# Nanobody replacements at the surface of a phage tail protein

Our target was the phage major tail protein of the TP901-1 family.

Target sequence: MGKYTRIPAETFKQLAINAGLVLNKFDPKTGKVEEQDIMFATSGGSEFTAKPSFTDYGDDIDNCPANMMELKRIDSWEVAMKGTALTATTTSLKSIAGAADIDSKDTTKIVPRKDLKTDDFKDIWWVGDYGAEGFVAIHLLNALSTGGLSIKSKDKGKGEFAFEYTAHTSMKAQDTVPFEIYVSEKAASPANSSDSH

Starting nanobody, numbered sequentially along the chain: EVQLVESGGGLVQPGGSLRLSCAASGFTVGYFGMGWFRQAPGQEREFVAWIRPLTGRAYYSDSAKGRFTISRDNAKNTVYLQMNSLKPEDTGVYFCAKNTNLGSRGEGWDSWGQGTQVTVSS

This is the structural model for those sequences.
Amino acid sequence: MGKYTRIPAETFKQLAINAGLVLNKFDPKTGKVEEQDIMFATSGGSEFTAKPSFTDYGDDIDNCPANMMELKRIDSWEVAMKGTALTATTTSLKSIAGAADIDSKDTTKIVPRKDLKTDDFKDIWWVGDYGAEGFVAIHLLNALSTGGLSIKSKDKGKGEFAFEYTAHTSMKAQDTVPFEIYVSEKAASPANSSDSH
Amino acid sequence: EVQLVESGGGLVQPGGSLRLSCAASGFTVGYFGMGWFRQAPGQEREFVAWIRPLTGRAYYSDSAKGRFTISRDNAKNTVYLQMNSLKPEDTGVYFCAKNTNLGSRGEGWDSWGQGTQVTVSS
Repeated sequence: MGKYTRIPAETFKQLAINAGLVLNKFDPKTGKVEEQDIMFATSGGSEFTAKPSFTDYGDDIDNCPANMMELKRIDSWEVAMKGTALTATTTSLKSIAGAADIDSKDTTKIVPRKDLKTDDFKDIWWVGDYGAEGFVAIHLLNALSTGGLSIKSKDKGKGEFAFEYTAHTSMKAQDTVPFEIYVSEKAASPANSSDSH
Repeated sequence: EVQLVESGGGLVQPGGSLRLSCAASGFTVGYFGMGWFRQAPGQEREFVAWIRPLTGRAYYSDSAKGRFTISRDNAKNTVYLQMNSLKPEDTGVYFCAKNTNLGSRGEGWDSWGQGTQVTVSS
């Protein structure tokens, strides 16, 4: 069954803008943002985790001391980003739903599917402040919303949308880890800058 | 269509205060860096203050620190510059600007308002 949620545009304009942006497209070399590439803003900061799984090949070797650095290997990475989206479009809500489509005849209708498609996996970016004039950008490769769709209604008609994206490797790039982090410090200008908080 | 409309300028005595407003339309103010610049007659436009997207951290020129406060109201899609302890050297046309580049104060100012005149004199 397809779930259909309509959220008034003025509700999104009334939400506080916090922490970071999640984007479907971003170039960390320029830091340029176009509003059509913004999926949503996040509240209270996003939580990013990248956890390696290790194998210690010393466990298979007789008389080998434990925890030898030369014998420890990384098997895989668990990479996720979660938080709360403060704004959403039909496109971003479809993305947060995971296995879902926007109806071809009614572009306000989101229809969940039983199964995943390869095209459900998309690169996403989270970008937030760094230092005085820089940013941190986190690139999740082949991201899929794995936490499901959760919508909380507030007293003033404002909605919050829980999200959790998990990054994935591809058979086409099996030796890569599915995330990148960029730190850009544009200019250190301590005499000309101050924080407002 | 991106538009920035400044208001709140005027004539004020030294030591006085003014609050400038920049009403924005055609984009969401909170998603972009927003800034105030000023230009005195015969001078180049100079940076005054900017507010970063999202977190709203504010940064100021040396001449503005401690006297001016940039802020925004996302519900009204408006940016403000509160100017206190005004001096004659603060006289000029004040412009609101939108920045399309994250983390850039010197680049990416792609949209500008018409400006509002601030005159500080006895």

Every structure and change in binding that follows was predicted by computation, and none was measured.

## CDR1 and the neighbouring loops

When introduced into the starting nanobody, our first template, F27N+Y31M impaired predicted binding. In CDR1, Y31 had rested against target L21, E35 and I38 and hydrogen-bonded to target T87, while binder F27 only grazed E35. Methionine offered neither a ring nor a hydroxyl, which may have mattered, but the variant could not be placed reliably on the target.

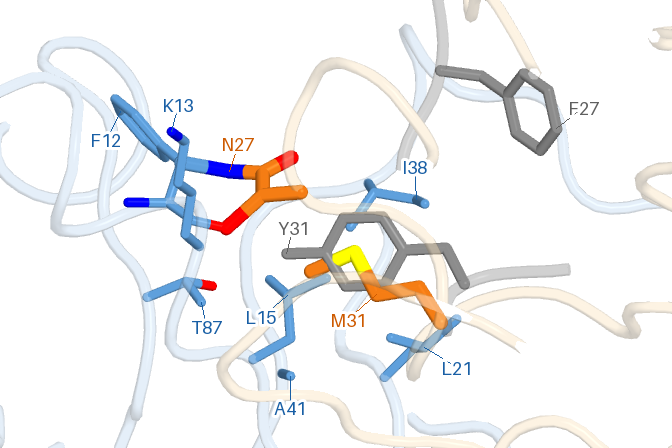
Binder Y31M and F27N, with old side chains gray and new ones orange, near target residues in blue, including L21, I38, A41 and T87. Each close-up shows one of several predicted models, with close polar atoms joined by dashes; only those that persist from model to model count as bonds in the text.

As for R57D+N101L, it left predicted affinity about where it was, so the template stayed. In CDR3, leucine lay against target K32 just as asparagine had. In CDR2, R57 had brushed target G131, and the new aspartate sat near the like charge of target D129 in a shifted pose, with no evident net cost.

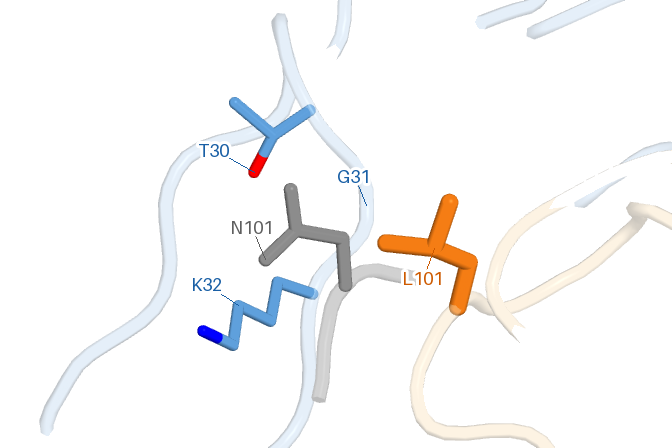
Binder N101L beside target T30, G31 and K32.

The Y31L+L54H variant was expected to bind far less avidly than the template. Besides losing the tyrosine ring, it put a polar histidine in CDR2, where L54 had covered target A19, G20 and L21. That nonpolar patch plausibly suited leucine better, though there was no dependable pose in which to check.

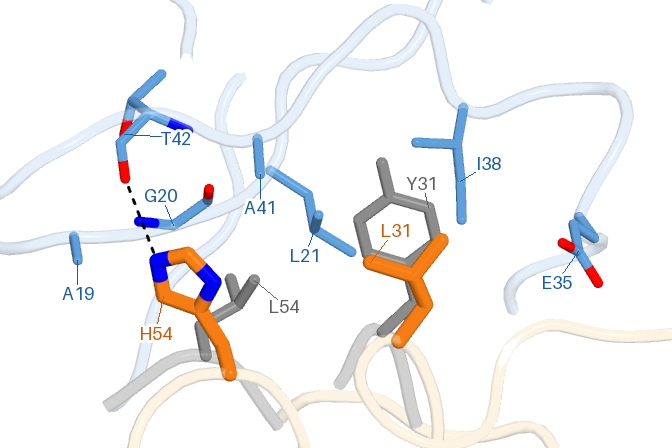
Binder L54H and Y31L with target residues including A19, G20, L21, E35 and I38.

Once in the template, Y31W+G56N reduced modelled binding. Binder G56, in CDR2, had made no lasting contact, and the new contacts were uncertain. Tryptophan kept position 31 aromatic, but it was bulkier and lacked the hydroxyl that had reached target T87. Losing the flexible glycine could also have contributed.

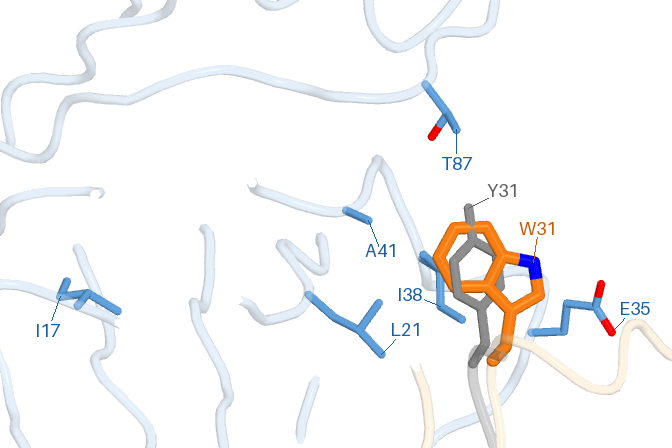
Binder Y31W among target I17, L21, E35, I38, A41 and T87.

Next came F32S+Y59F, which weakened predicted affinity. F32 in CDR1 had leaned on target V33 and E35, while Y59 in CDR2 had touched target A132 and hydrogen-bonded to its backbone. No convincing pose emerged, but serine removed one ring and phenylalanine removed the other's hydroxyl, and either loss might have been responsible.

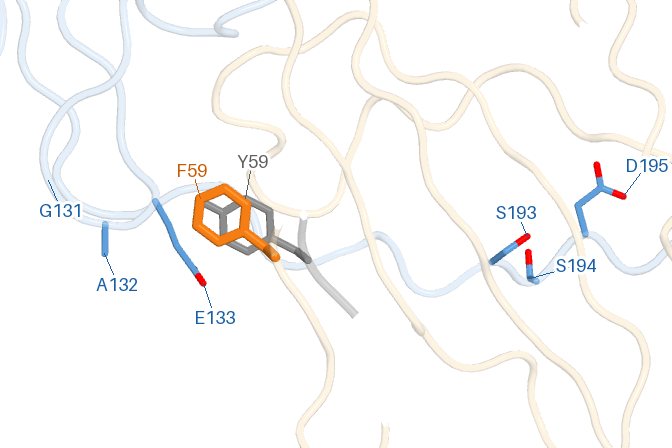
Binder Y59F near target residues including G131, A132 and E133.

The Y31I+R57F variant was predicted to bind less avidly than the template. Branched isoleucine may have been a poor substitute for a flat ring across target L21, E35 and I38. Binder R57 had scarcely met the target, but with the new arrangement unresolved, a cost from phenylalanine there remained possible.

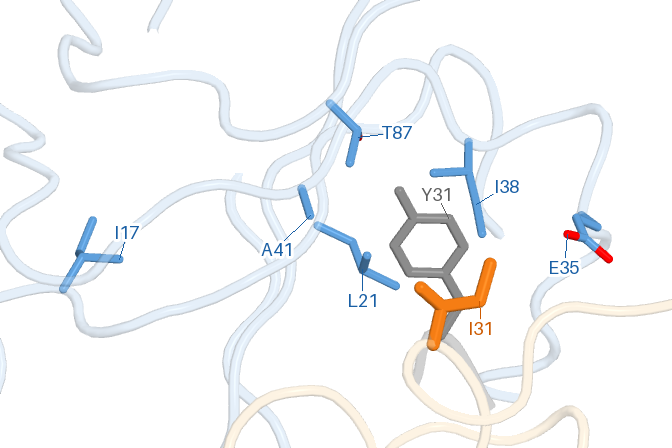
Binder Y31I among target I17, L21, E35, I38, A41 and T87.

Introducing F27K+F32W severely impaired computed binding. Both CDR1 phenylalanines had been near target E35, F27 only marginally, and F32 had also contacted target V33. You might expect lysine to suit a nearby glutamate, but no reliable pose supported that pairing. Perhaps tryptophan was too large, or F27 had helped to shape the loop.

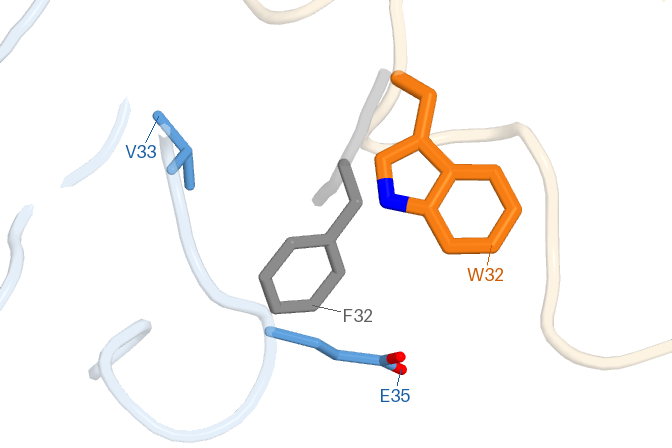
Binder F32W beside target V33 and E35.

## The CDR2 turn

As for P53G+G56D, it greatly improved predicted affinity, and this variant became the template. Binder P53 had only skimmed target D129, and neither new residue made a lasting contact. The pose moved, however: binder R57 gained a salt bridge to target D129, and binder R52 and Y59 settled against target F135 and E133, respectively. Binder Y31 and F32 eased away from target E35, and R52 lost its packing against D129.

Removing a rigid proline and relocating a glycine may have reshaped the turn and repositioned its neighbours. Neither replacement was tested alone.

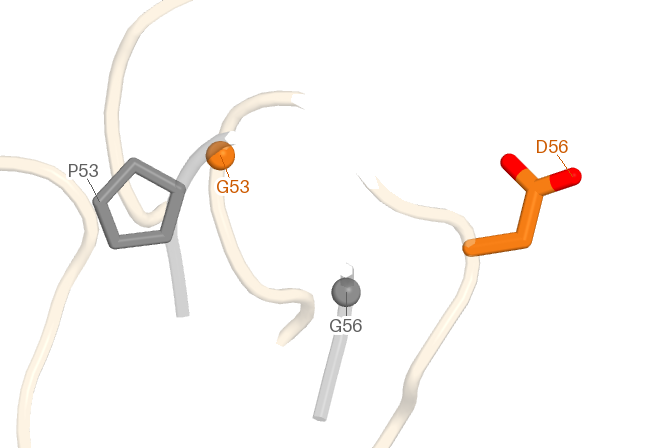
Binder P53G and G56D, with no target residue close enough to be drawn.

## Around target L21, E35 and I38

The Y31D+G106L variant was expected to bind far less avidly than this new template. Y31 had been lying on target L21, I38 and A41, a nonpolar surface where burying aspartate would probably be costly. G106 in CDR3 had no steady partner, though leucine might have disturbed that loop. The variant's own placement was uncertain.

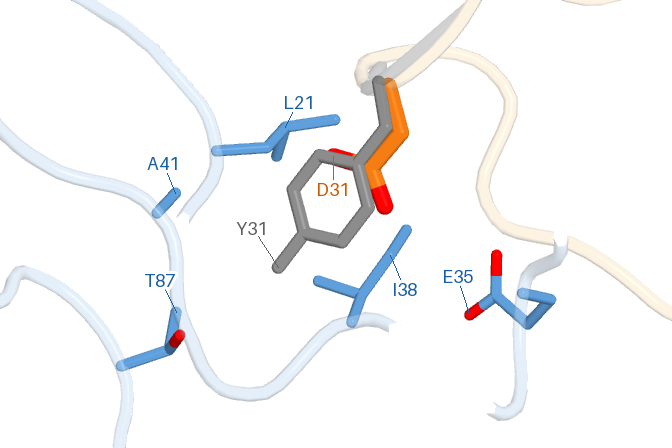
Binder Y31D, laid onto the earlier design's pose, with target L21, E35, I38, A41 and T87.

When brought into the template, Y31N+R105P sharply reduced predicted binding. Again a small polar residue replaced the tyrosine. In CDR3, R105 had formed a salt bridge with target E133 and contacted target H197, albeit near the positive target K186. Proline removed the charge and constrained the backbone, so both replacements were suspects, and no trustworthy pose separated them.

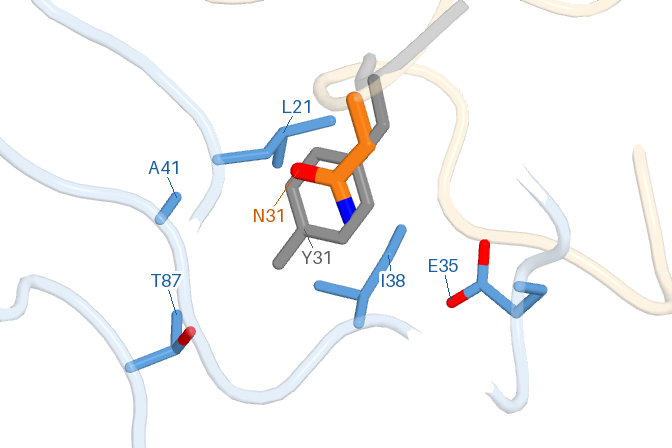
Binder Y31N with target L21, E35, I38, A41 and T87.

With T28H+F32Y, modelled affinity fell steeply. T28 in CDR1 had held target E35 through backbone and side-chain hydrogen bonds, and binder F32 had nestled against target V33 and I38. The new contacts could not be established, but histidine may have spoiled the short-range bonding, or the added hydroxyl may have suited those nonpolar neighbours poorly.

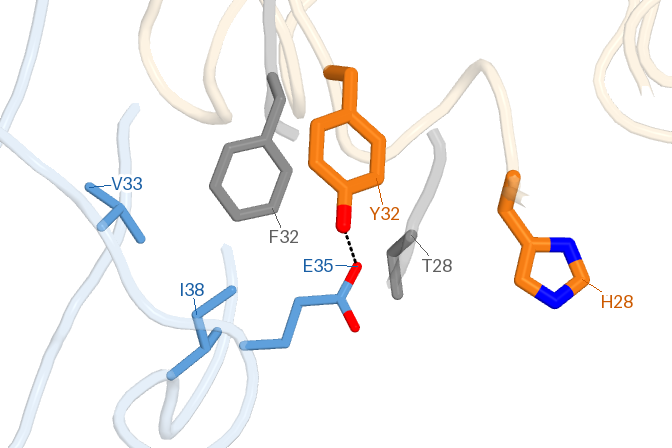
Binder F32Y and T28H beside target V33, E35 and I38.

The F27N+T28E variant was predicted to bind much less avidly than the template. Both original residues had engaged target E35, F27 by packing and T28 by hydrogen bonding. Putting a glutamate beside that glutamate suggested repulsion, although the variant gave no dependable pose to confirm it.

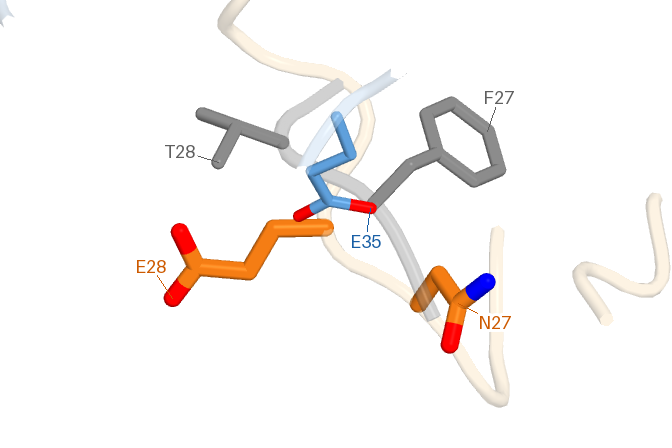
Binder T28E and F27N beside target E35.

## CDR2 and CDR3 around target D129 and K32

When introduced into the template, R57D+T100V improved predicted binding, and both replacements were carried forward. In CDR3, valine kept threonine's contact with target K32 and its backbone hydrogen bond to target V33. Position 57 gave up its salt bridge to target D129, and the aspartate just brushed target N18.

As the pose shifted, binder Y31 and F32 returned to target E35, leaving A41 and I38, respectively, and binder R52 moved its hydrogen bond from the backbone of target G134 to that of A19. Valine may have suited the lysine's nonpolar stem. But the earlier, neutral R57D variant had a different partner and template, so we could not credit valine alone.

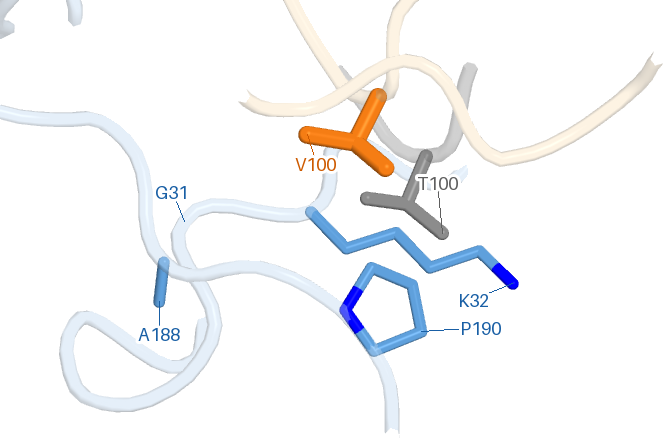
Binder T100V with target G31, K32, A188 and P190.

Then came R52Q+L102Y, which greatly weakened predicted affinity relative to the updated template. R52 in CDR2 had contacted target N18 and A19 and formed a salt bridge with D129, whereas glutamine only hydrogen-bonded to D129. In CDR3, L102 had sat against target L21 and G128. Tyrosine instead lay along target V127, G128 and D129, bonding to the backbone there.

The pose changed, and binder S104 and R105 let go of target E133. The new hydrogen bonds apparently did not repay the lost charge pairing and packing.

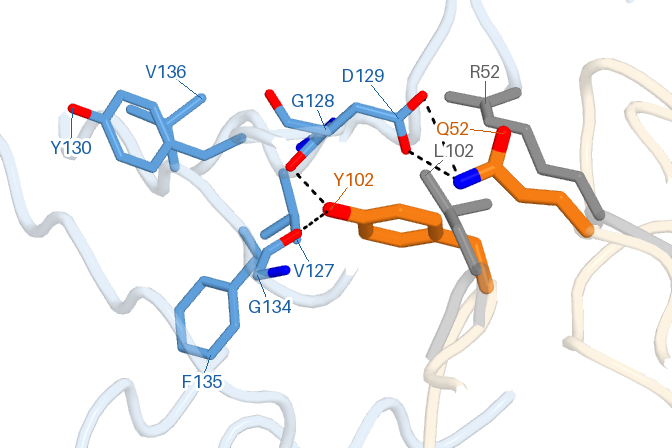
Binder L102Y and R52Q with target residues including V127, G128, D129 and F135.

The Y31H+L102N variant was expected to bind far less avidly than the template. Histidine still reached target L21 and I38 but lost E35, and asparagine merely skirted the surface around target L21 and G128 that leucine had covered. In the altered pose, binder R52 also lost its bond to target A19. Poorer nonpolar packing was a reasonable explanation.

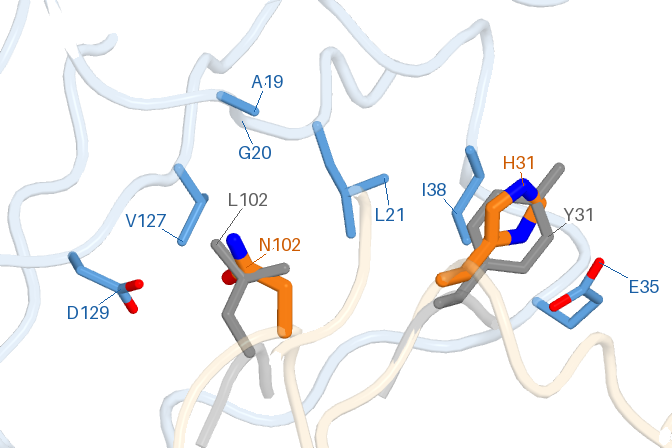
Binder Y31H and L102N with target residues including L21, E35, I38, V127 and D129.

Placed in the template, L54W+D110I strongly impaired computed binding. Tryptophan kept target A19 and A41, reached L86 and T87 and bonded to the backbone of T42, but abandoned G20 and L21. In CDR3, isoleucine erased the salt bridge from D110 to target K32. The pose shifted, and binder S104 and R105 again lost target E133. These losses seemed to outweigh what the larger ring gained.

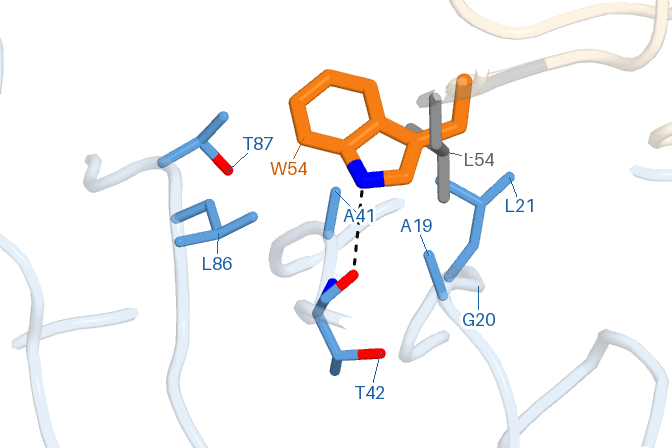
Binder L54W among target A19, G20, L21, A41, T42, L86 and T87.

## The whole interface

The best design overall carried P53G+G56D+R57D+T100V. It was predicted to bind far better than the starting nanobody, with a confidently modelled interface.

Final sequence: EVQLVESGGGLVQPGGSLRLSCAASGFTVGYFGMGWFRQAPGQEREFVAWIRGLTDDAYYSDSAKGRFTISRDNAKNTVYLQMNSLKPEDTGVYFCAKNVNLGSRGEGWDSWGQGTQVTVSS

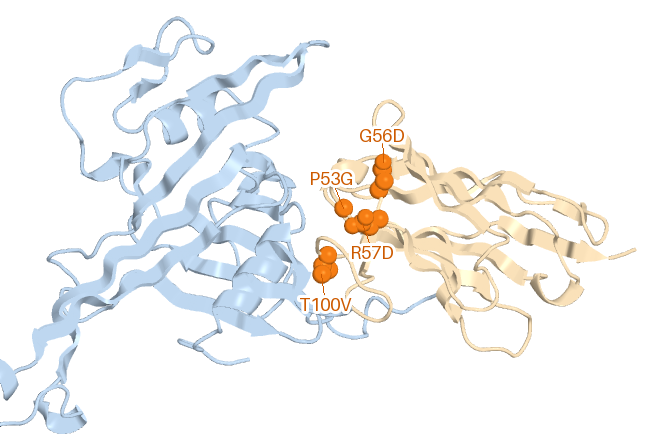
The whole final complex, with the target pale blue, the binder pale orange and the side chains that differ from the start as orange spheres.

So what did this target want from a binder? Since the replacements all came in pairs, each preference was an inference. In CDR1, the predictions favored a small hydrogen-bonding T28 for target E35, Y31 over target L21 and I38, and F32 against target V33. Every variant that replaced Y31 fared worse, whether the newcomer was aliphatic, aromatic, polar or charged.

In CDR2 and CDR3, they favored leucines at 54 and 102 around target L21, along with complementary charges: binder R52 for target D129, and binder D110 for target K32. Binder V100 supplied a backbone bond to target V33, while S104 and R105 held target E133.

The predicted gains came from changes to the CDR2 turn and position 100 that left those main side chains in place. What the predictions argued against was removing F27, putting an acid next to target E35, breaking the salt bridges at binder positions 52 and 110, or trading the rings and leucines of the interface for more polar or bulkier side chains, even when those offered new hydrogen bonds.